Interviewer: The target is Glycosyltransferase 2-like domain-containing protein: MFLMDVSVIVCARNEQKYIGNCLKNLSNQTVRPEIIVVDGHSTDKTVKIARKYADKIVEDNKKGIADARNIGWKVAKGDIVAYCDADCMPHKDWVKNILRHMNGNVCVFGPLIPYEGKTKTKIGLKVWGHLFLKASSIFGYPCICTANVAFKKSVLKKHPFRYQILEDFDVGNRIRKVGKVRFYNDLYMPISTRRFKEGFHRLAFKYYLLNYLRLKTGKEMKPYF

The starting nanobody is: QVQLQESGGGLVQAGGSLRLSCAASERIDSIDFVGWFRQGPGKEREFAAAILIILDQTYYADSVKGRFTISRDNDKNTVYLQMNSLKPDDTAVYYCAALRGKWYKDSPEPEDYDYWGQGTQVTVSS

Modelled complex:
């Protein structure tokens, strides 16, 4: 029996309130992954909490989120690398479902599900985090999000993260040209709404639409800020 | 099981240089950290330098920063410690250590290392 090793990467900075539950859920997966924390030079108890669960803790180079995500897959031993945010609560079969779906794909992702927050923000996240992400996959320009995604590591070696914003959409667009990037409902990820401002789904859709139009006309995508 | 063999120690005048070598029994790129620790007369073992192999990131104790350089040669499965501007206070037994599996940041704690060499004596005379 051959099992592909999965490494899960959590980039975190000052996440002491959330990271414990995230990492505990990762340590309790039905298929236990290698757990890697990329620390953004936290000044709170984030690292102390992470040491209880993580197999590796590495500091980023203070060069932005793309650099931090690339450090993560570089230190990973697994052939499959997955990302989630420190305020996610992965369900017990999340890693198992990644393994089930990775064969034949270079990247898999799924819905984002709110577990807390204001009603309006939860509705916005459900619209963007499920309906829109699924639709983007159907349209052939998948809008992946590093809160809930897995890659074959070999693809990230050739097509690493770049940009400080929209880095996940950018890498998804580049790798869709070399392999299949697919959305699966059972790869859902419960996530806090704390980082999603009211109306974020409209802004996220606007940036996606603008880049979709650029890509359809043969232009390169642009990170908007 | 990783076996480590140090070499390159000896007697040197203050201000001089030495290069220590640490040969590993396994490929160096299968090891996460290789560190150098030292123990002076009547002192506890202290961190000197370490390298996180896969990222080629180096770490130094404040007492040696700017004078010591850790490097590696993957083809020879060897990690080096170039020691320049040596002081009598640098007199110690220098130990090579290796860590594989779990690690945290710069790994300066001797207790985190699983594999140790036998040590090589460095003596710096006035």
């Amino acid at each position: 029996m051959f099992l592909m090793d999965v490494s899960v990467i959590v980039c975190a900075r000052n996440e002491q309130k959330y990271i414990g539950n995230c990492l505990k859920n990762l340590s309790n997966q039905t298929v236990r992954p290698e757990i890697i924390v990329v620390d953004g030079h936290s000044t709170d108890k984030t690292v102390k909490i992470a040491r209880k669960y993580a197999d590796k803790i590495v500091e980023d180079n203070k060069k932005g989120i793309a650099d931090a995500r690339n450090i993560g897959w570089k230190v990973a031993k697994g052939d499959i690398v997955a990302y989630c945010d420190a305020d996610c609560m992965p369900h017990k079969d999340w890693v198992k479902n990644i393994l089930r779906h990775m064969n034949g794909n270079v990247c898999v992702f799924g819905p984002l599900i709110p577990y807390e927050g204001k009603t309006k923000t939860k509705i916005g996240l459900k619209v963007w985090g499920h309906l829109f992400l699924k639709a983007s996959s159907i349209f052939g320009y998948p809008c992946i999000c590093t809160a809930n995604v897995a890659f074959k590591k070999s693809v990230l070696k050739k097509h690493p993260f770049r940009y400080q914003i929209l880095e996940d959409f950018d890498v998804g667009n580049r790798i869709r040209k070399v392999g299949k990037v697919r959305f699966y409902n059972d790869l859902y990820m419960p996530i806090s709404t704390r980082r999603f401002k009211e109306g974020f789904h409209r802004l996220a859709f606007k940036y996606y639409l603008l880049n979709y139009l650029r890509l359809k006309t043969g232009k390169e995508m642009k990170p908007y800020f | 099981q990783v076996q480590l063999q140090e070499s390159g120690g000896g007697l040197v005048q203050a201000g001089g240089s030495l290069r220590l070598s640490c040969a590993a029994s396994e490929r160096i790129d299968s090891i996460d950290f290789v560190g150098w620790f030292r123990q002076g007369p009547g002192k506890e073992r202290e961190f000197a330098a370490a390298i996180l192999i896969i990222l080629d990131q180096t770490y130094y104790a404040d007492s040696v920063k700017g004078r010591f350089t850790i490097s590696r040669d993957n083809d020879k499965n060897t990690v080096y410690l170039q020691m320049n501007s040596l002081k009598p206070d640098d007199t110690a037994v220098y130990y090579c250590a290796a860590l594989r599996g779990k690690w945290y940041k710069d790994s300066p704690e001797p207790e985190d290392y699983d594999y140790w060499g036998q040590g090589t004596q460095v003596t710096v005379s006035s």

Designer: Every structure here is modelled, and every verdict on binding is a prediction drawn from those models rather than a measurement.

Interviewer: Numbering sequentially along each chain, round one is Q57→R in the binder's CDR2. What happens?

Designer: It is predicted to be advantageous and becomes the parent, the design that further mutations build on. Glutamine hydrogen-bonds to target N61. Arginine keeps that bond and adds one to the backbone of target E59, probably thanks to its longer reach and extra donors.

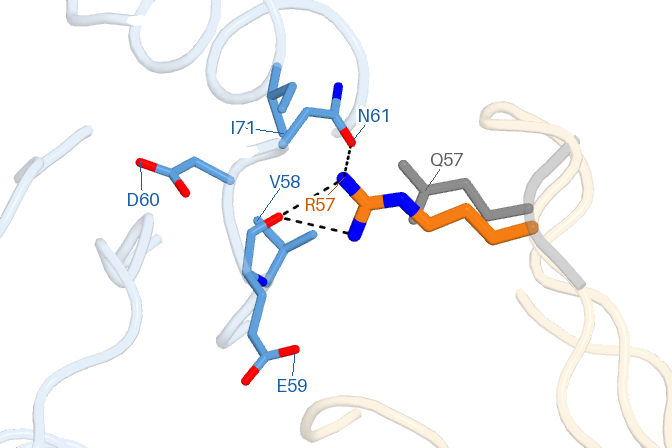
Q57→R, with the old side chain gray, the new one orange, and target V58, E59, D60, N61 and I71 blue. Only one of the repeated predictions is pictured each time, with dashes for its possible hydrogen bonds; only those that persist from model to model count as bonds in the text.

Interviewer: What about S30→D in CDR1?

Designer: That is predicted to be tolerated, with no real change, so the parent stays. Serine only grazes target K77, and aspartate finds no lasting partner despite its complementary charge.

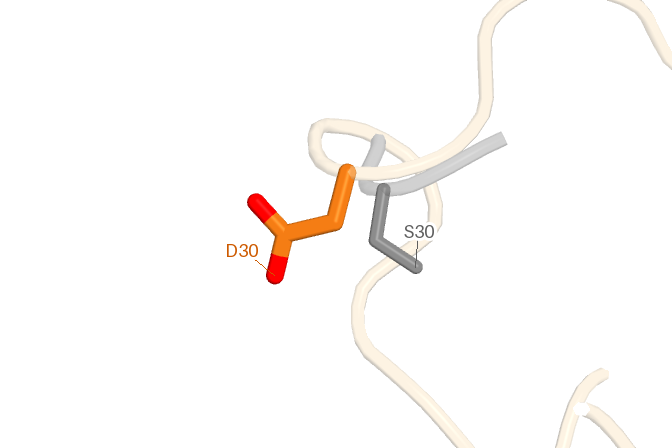
S30→D, with no target residue close enough to be drawn.

Interviewer: Next come D32→Y in CDR1 and G101→F in CDR3.

Designer: Together they are predicted to be severely damaging. In the parent, binder D32 forms a salt bridge with target K77, while G101 brushes target D55 and K56. The variant cannot be placed reliably on the target. Lost charge or added bulk could be responsible.

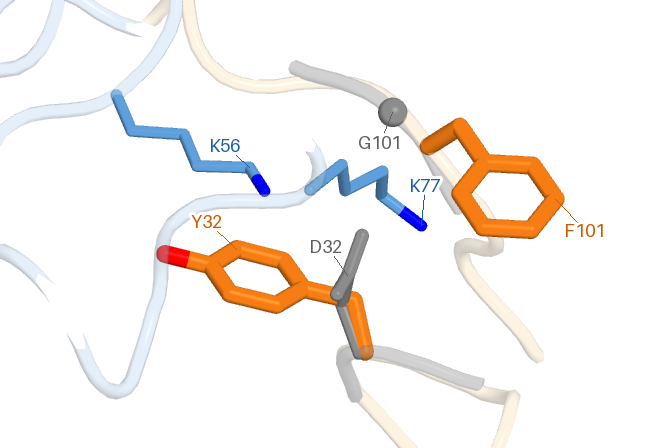
D32→Y and G101→F laid onto the parent's pose, with target K56 and K77.

Interviewer: How does R100→K in CDR3 fare?

Designer: It is predicted to be tolerated but neutral, and is not kept. Both side chains are positive and merely skim target K77, which suggests a peripheral position.

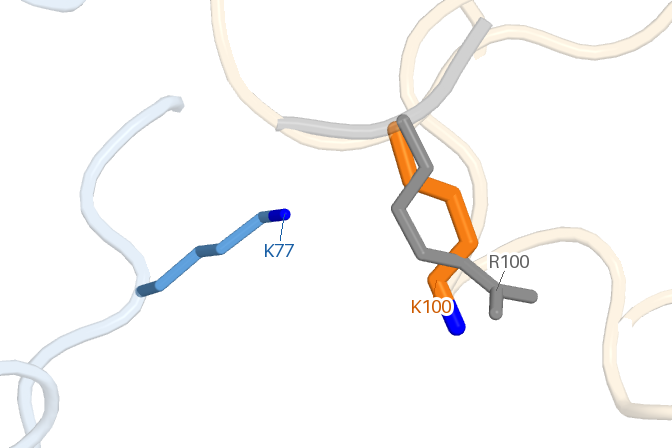
R100→K beside target K77.

Interviewer: And D32→T by itself?

Designer: This mutation is predicted to be highly damaging. Threonine lacks the charge to pair with target K77, and no dependable complex emerges. Since nothing else changes, the aspartate itself appears important, plausibly through its salt bridge.

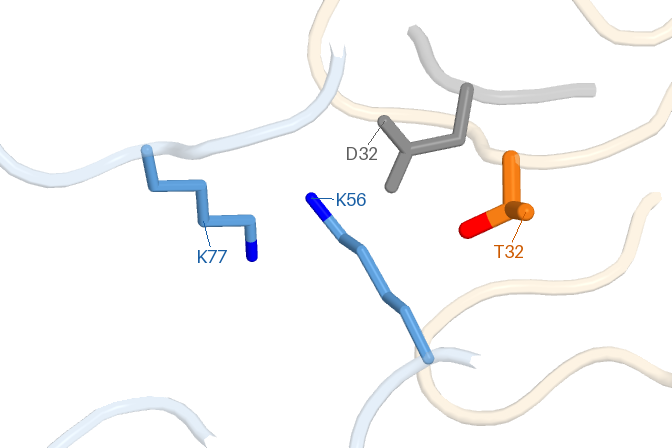
D32→T with target K56 and K77.

Interviewer: Round six combines R57→Y with K102→L in CDR3.

Designer: The pair is predicted to be strongly damaging. Binder R57 hydrogen-bonds to target N61 and the E59 backbone, while binder K102 rests against target D55 and forms a salt bridge with it. With both replaced, the docking becomes uncertain. Removing two positive charges near acidic residues may be the cause, but neither mutation can be singled out.

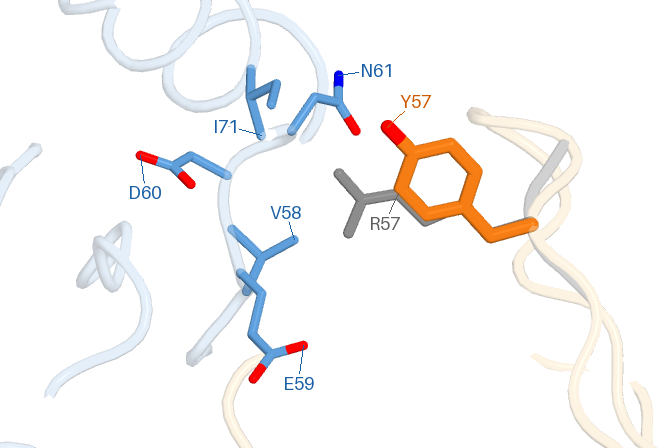
R57→Y laid onto the parent's pose, with target V58, E59, D60, N61 and I71.

Interviewer: What does W103→R do in CDR3?

Designer: It is predicted to be severely damaging. Binder W103 pairs its backbone with those of target D55 and I57, much like a neighbouring strand, and lies against target K56, I57, V58 and V75. With arginine, no convincing arrangement appears. Arginine could make the same backbone bonds, so the broad aromatic ring is probably what holds this segment in place.

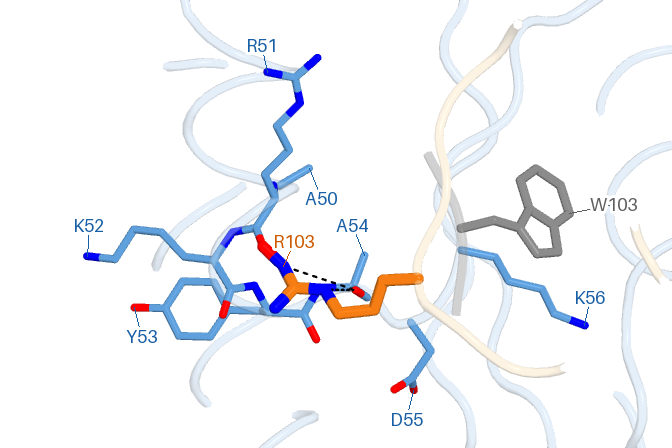
W103→R with the target stretch from A50 to K56.

Interviewer: Suppose L55→M in CDR2 comes with G101→W.

Designer: That combination is predicted to be very damaging. Binder L55 sits against K74 and V75 on a target helix, and G101 lightly meets target D55 and K56. The variant has no trustworthy placement. Methionine stays hydrophobic, whereas tryptophan could crowd or stiffen the loop, but their effects are not separated here.

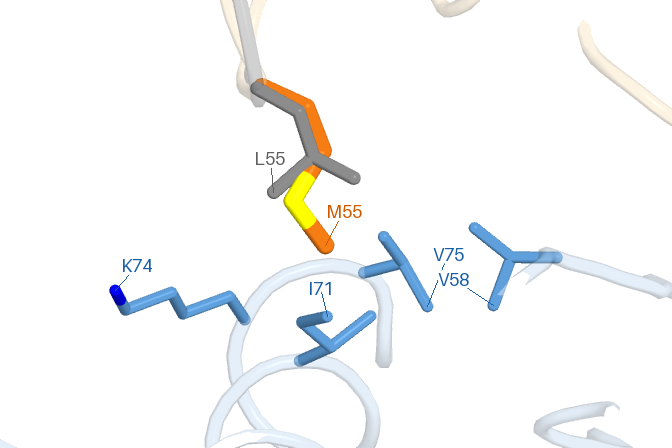
L55→M laid onto the parent's pose, with target V58, I71, K74 and V75.

Interviewer: How about D32→E with G101→L?

Designer: These are predicted to be heavily damaging, so the parent still carries only Q57→R. Glutamate retains the charge that pairs with target K77, yet the model settles on no clear complex. Its extra length may spoil the geometry, or leucine may not fit where glycine approaches target D55 and K56.

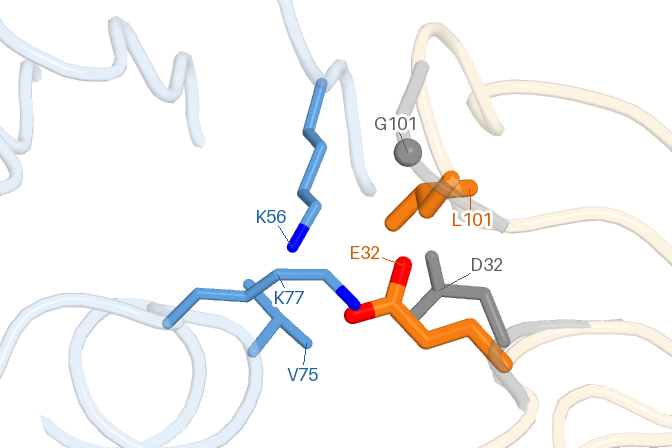
D32→E and G101→L laid onto the parent's pose, with target K56, V75 and K77.

Interviewer: Round ten is I54→A in CDR2.

Designer: The mutation is predicted to be advantageous and joins the parent. Alanine still touches target V75, as isoleucine does. Binder L55 gains contact with target I71, while binder K105 loses its contact with target V47. The smaller side chain may let CDR2 settle more closely against the helix.

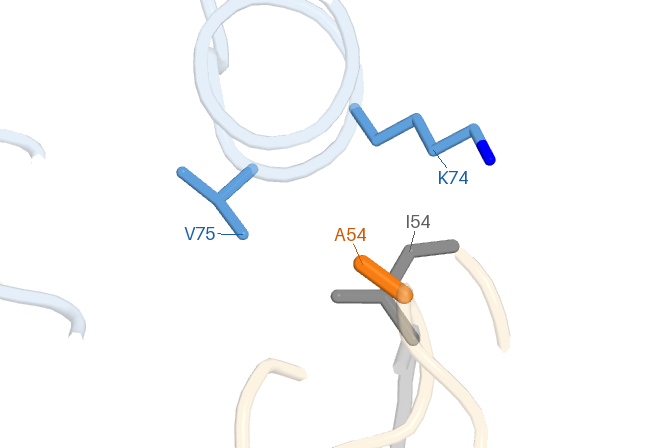
I54→A with target K74 and V75.

Interviewer: What follows from L55→P and G101→Q?

Designer: They are predicted to be severely damaging. Binder L55 now covers target I71, K74 and V75, and G101 still skirts target D55 and K56. After mutation, no reliable binding mode remains. Proline could remove hydrophobic contact and distort CDR2, while glutamine could restrict CDR3.

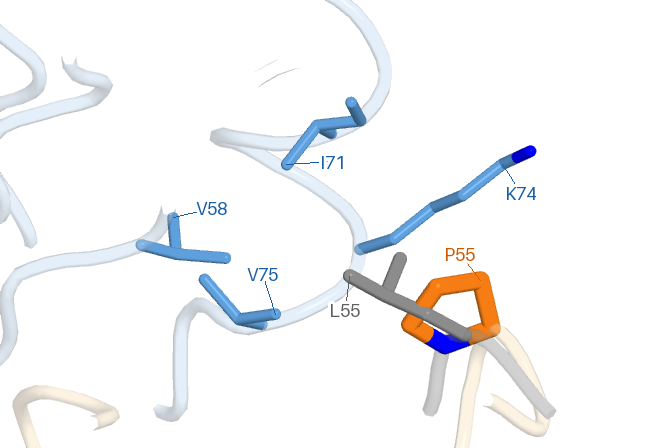
L55→P laid onto the parent's pose, with target V58, I71, K74 and V75.

Interviewer: And W103→E?

Designer: Glutamate is predicted to be highly damaging. The parent's tryptophan has backbone bonds to target D55 and I57 and nestles against K56, V58 and V75, whereas the variant's position is unresolved. Both charges now fare badly here, consistent with a need for a large, mostly nonpolar side chain.

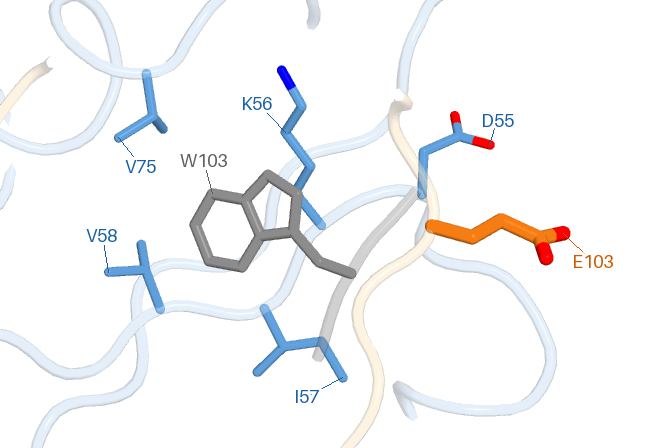
W103→E laid onto the parent's pose, with target D55, K56, I57, V58 and V75.

Interviewer: Next, the binder takes A54→Q and K102→P.

Designer: This round is predicted to be strongly damaging. Glutamine keeps alanine's contact with target V75, but proline loses lysine's salt bridge to target D55 and scarcely reaches that residue. Binder Y104 also loses a hydrogen bond to the backbone of target A54. Those losses point toward a disturbed CDR3, though the larger, polar glutamine may contribute.

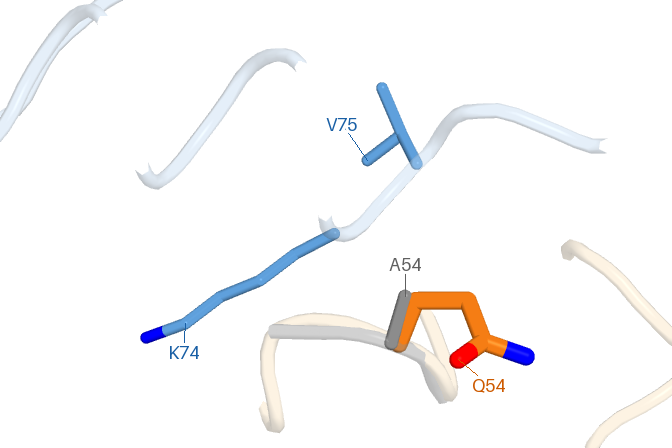
Binder A54→Q with target K74 and V75.

Interviewer: What about Y104→L with D106→E, both in CDR3?

Designer: The two are predicted to be advantageous, and both are kept. Tyrosine lies against target R51 and I57 and hydrogen-bonds to the backbone of target A54. Leucine gives up that bond, but contacts all three residues and bonds to R51 through its own backbone.

Binder D106 sits near the like-charged target E59. Glutamate shares that drawback, but adds contact with target V58 and a hydrogen bond to the E59 backbone. A closer fit along the strand may explain the gain, which cannot be assigned to either mutation alone.

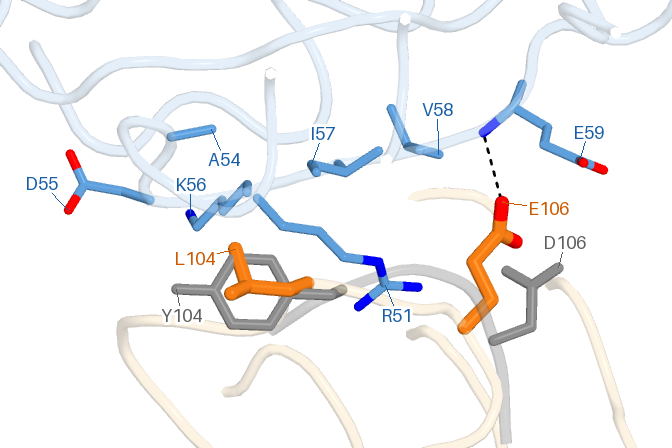
Y104→L and D106→E with target R51 and the stretch from A54 to E59.

Interviewer: Which design comes out best overall?

Designer: The one carrying I54→A, Q57→R, Y104→L and D106→E. It has a confidently modelled interface and is predicted to bind far better than the start. Its sequence is: QVQLQESGGGLVQAGGSLRLSCAASERIDSIDFVGWFRQGPGKEREFAAAILIALDRTYYADSVKGRFTISRDNDKNTVYLQMNSLKPDDTAVYYCAALRGKWLKESPEPEDYDYWGQGTQVTVSS

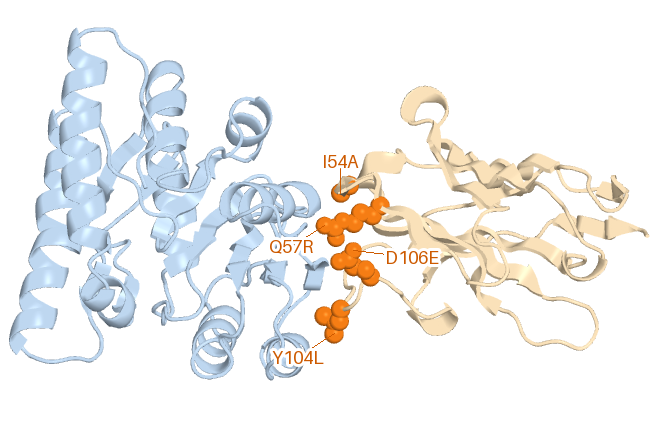
The whole final complex, with the target pale blue, the binder pale orange, and side chains that differ from the start as orange spheres.

Interviewer: So what does this target want from a binder?

Designer: The predictions favor a CDR3 running along target D55 to E59, anchored by the backbone pairing and aromatic ring of binder W103. Around it, they favor lysine at 102 beside target D55, and leucine at 104 together with glutamate at 106.

In CDR2, they favor small A54 and hydrophobic L55 against the target helix, with R57 hydrogen-bonding to target E59 and N61. In CDR1, they favor D32 facing a target lysine: K77 initially, K56 in the final model. Binder positions 30 and 100 seem indifferent to the mutations tried.

They argue against a charged residue at binder position 103 or threonine at 32. Keeping binder G101 and avoiding proline at 55 and 102 also looks prudent, although those mutations only ever appear alongside another.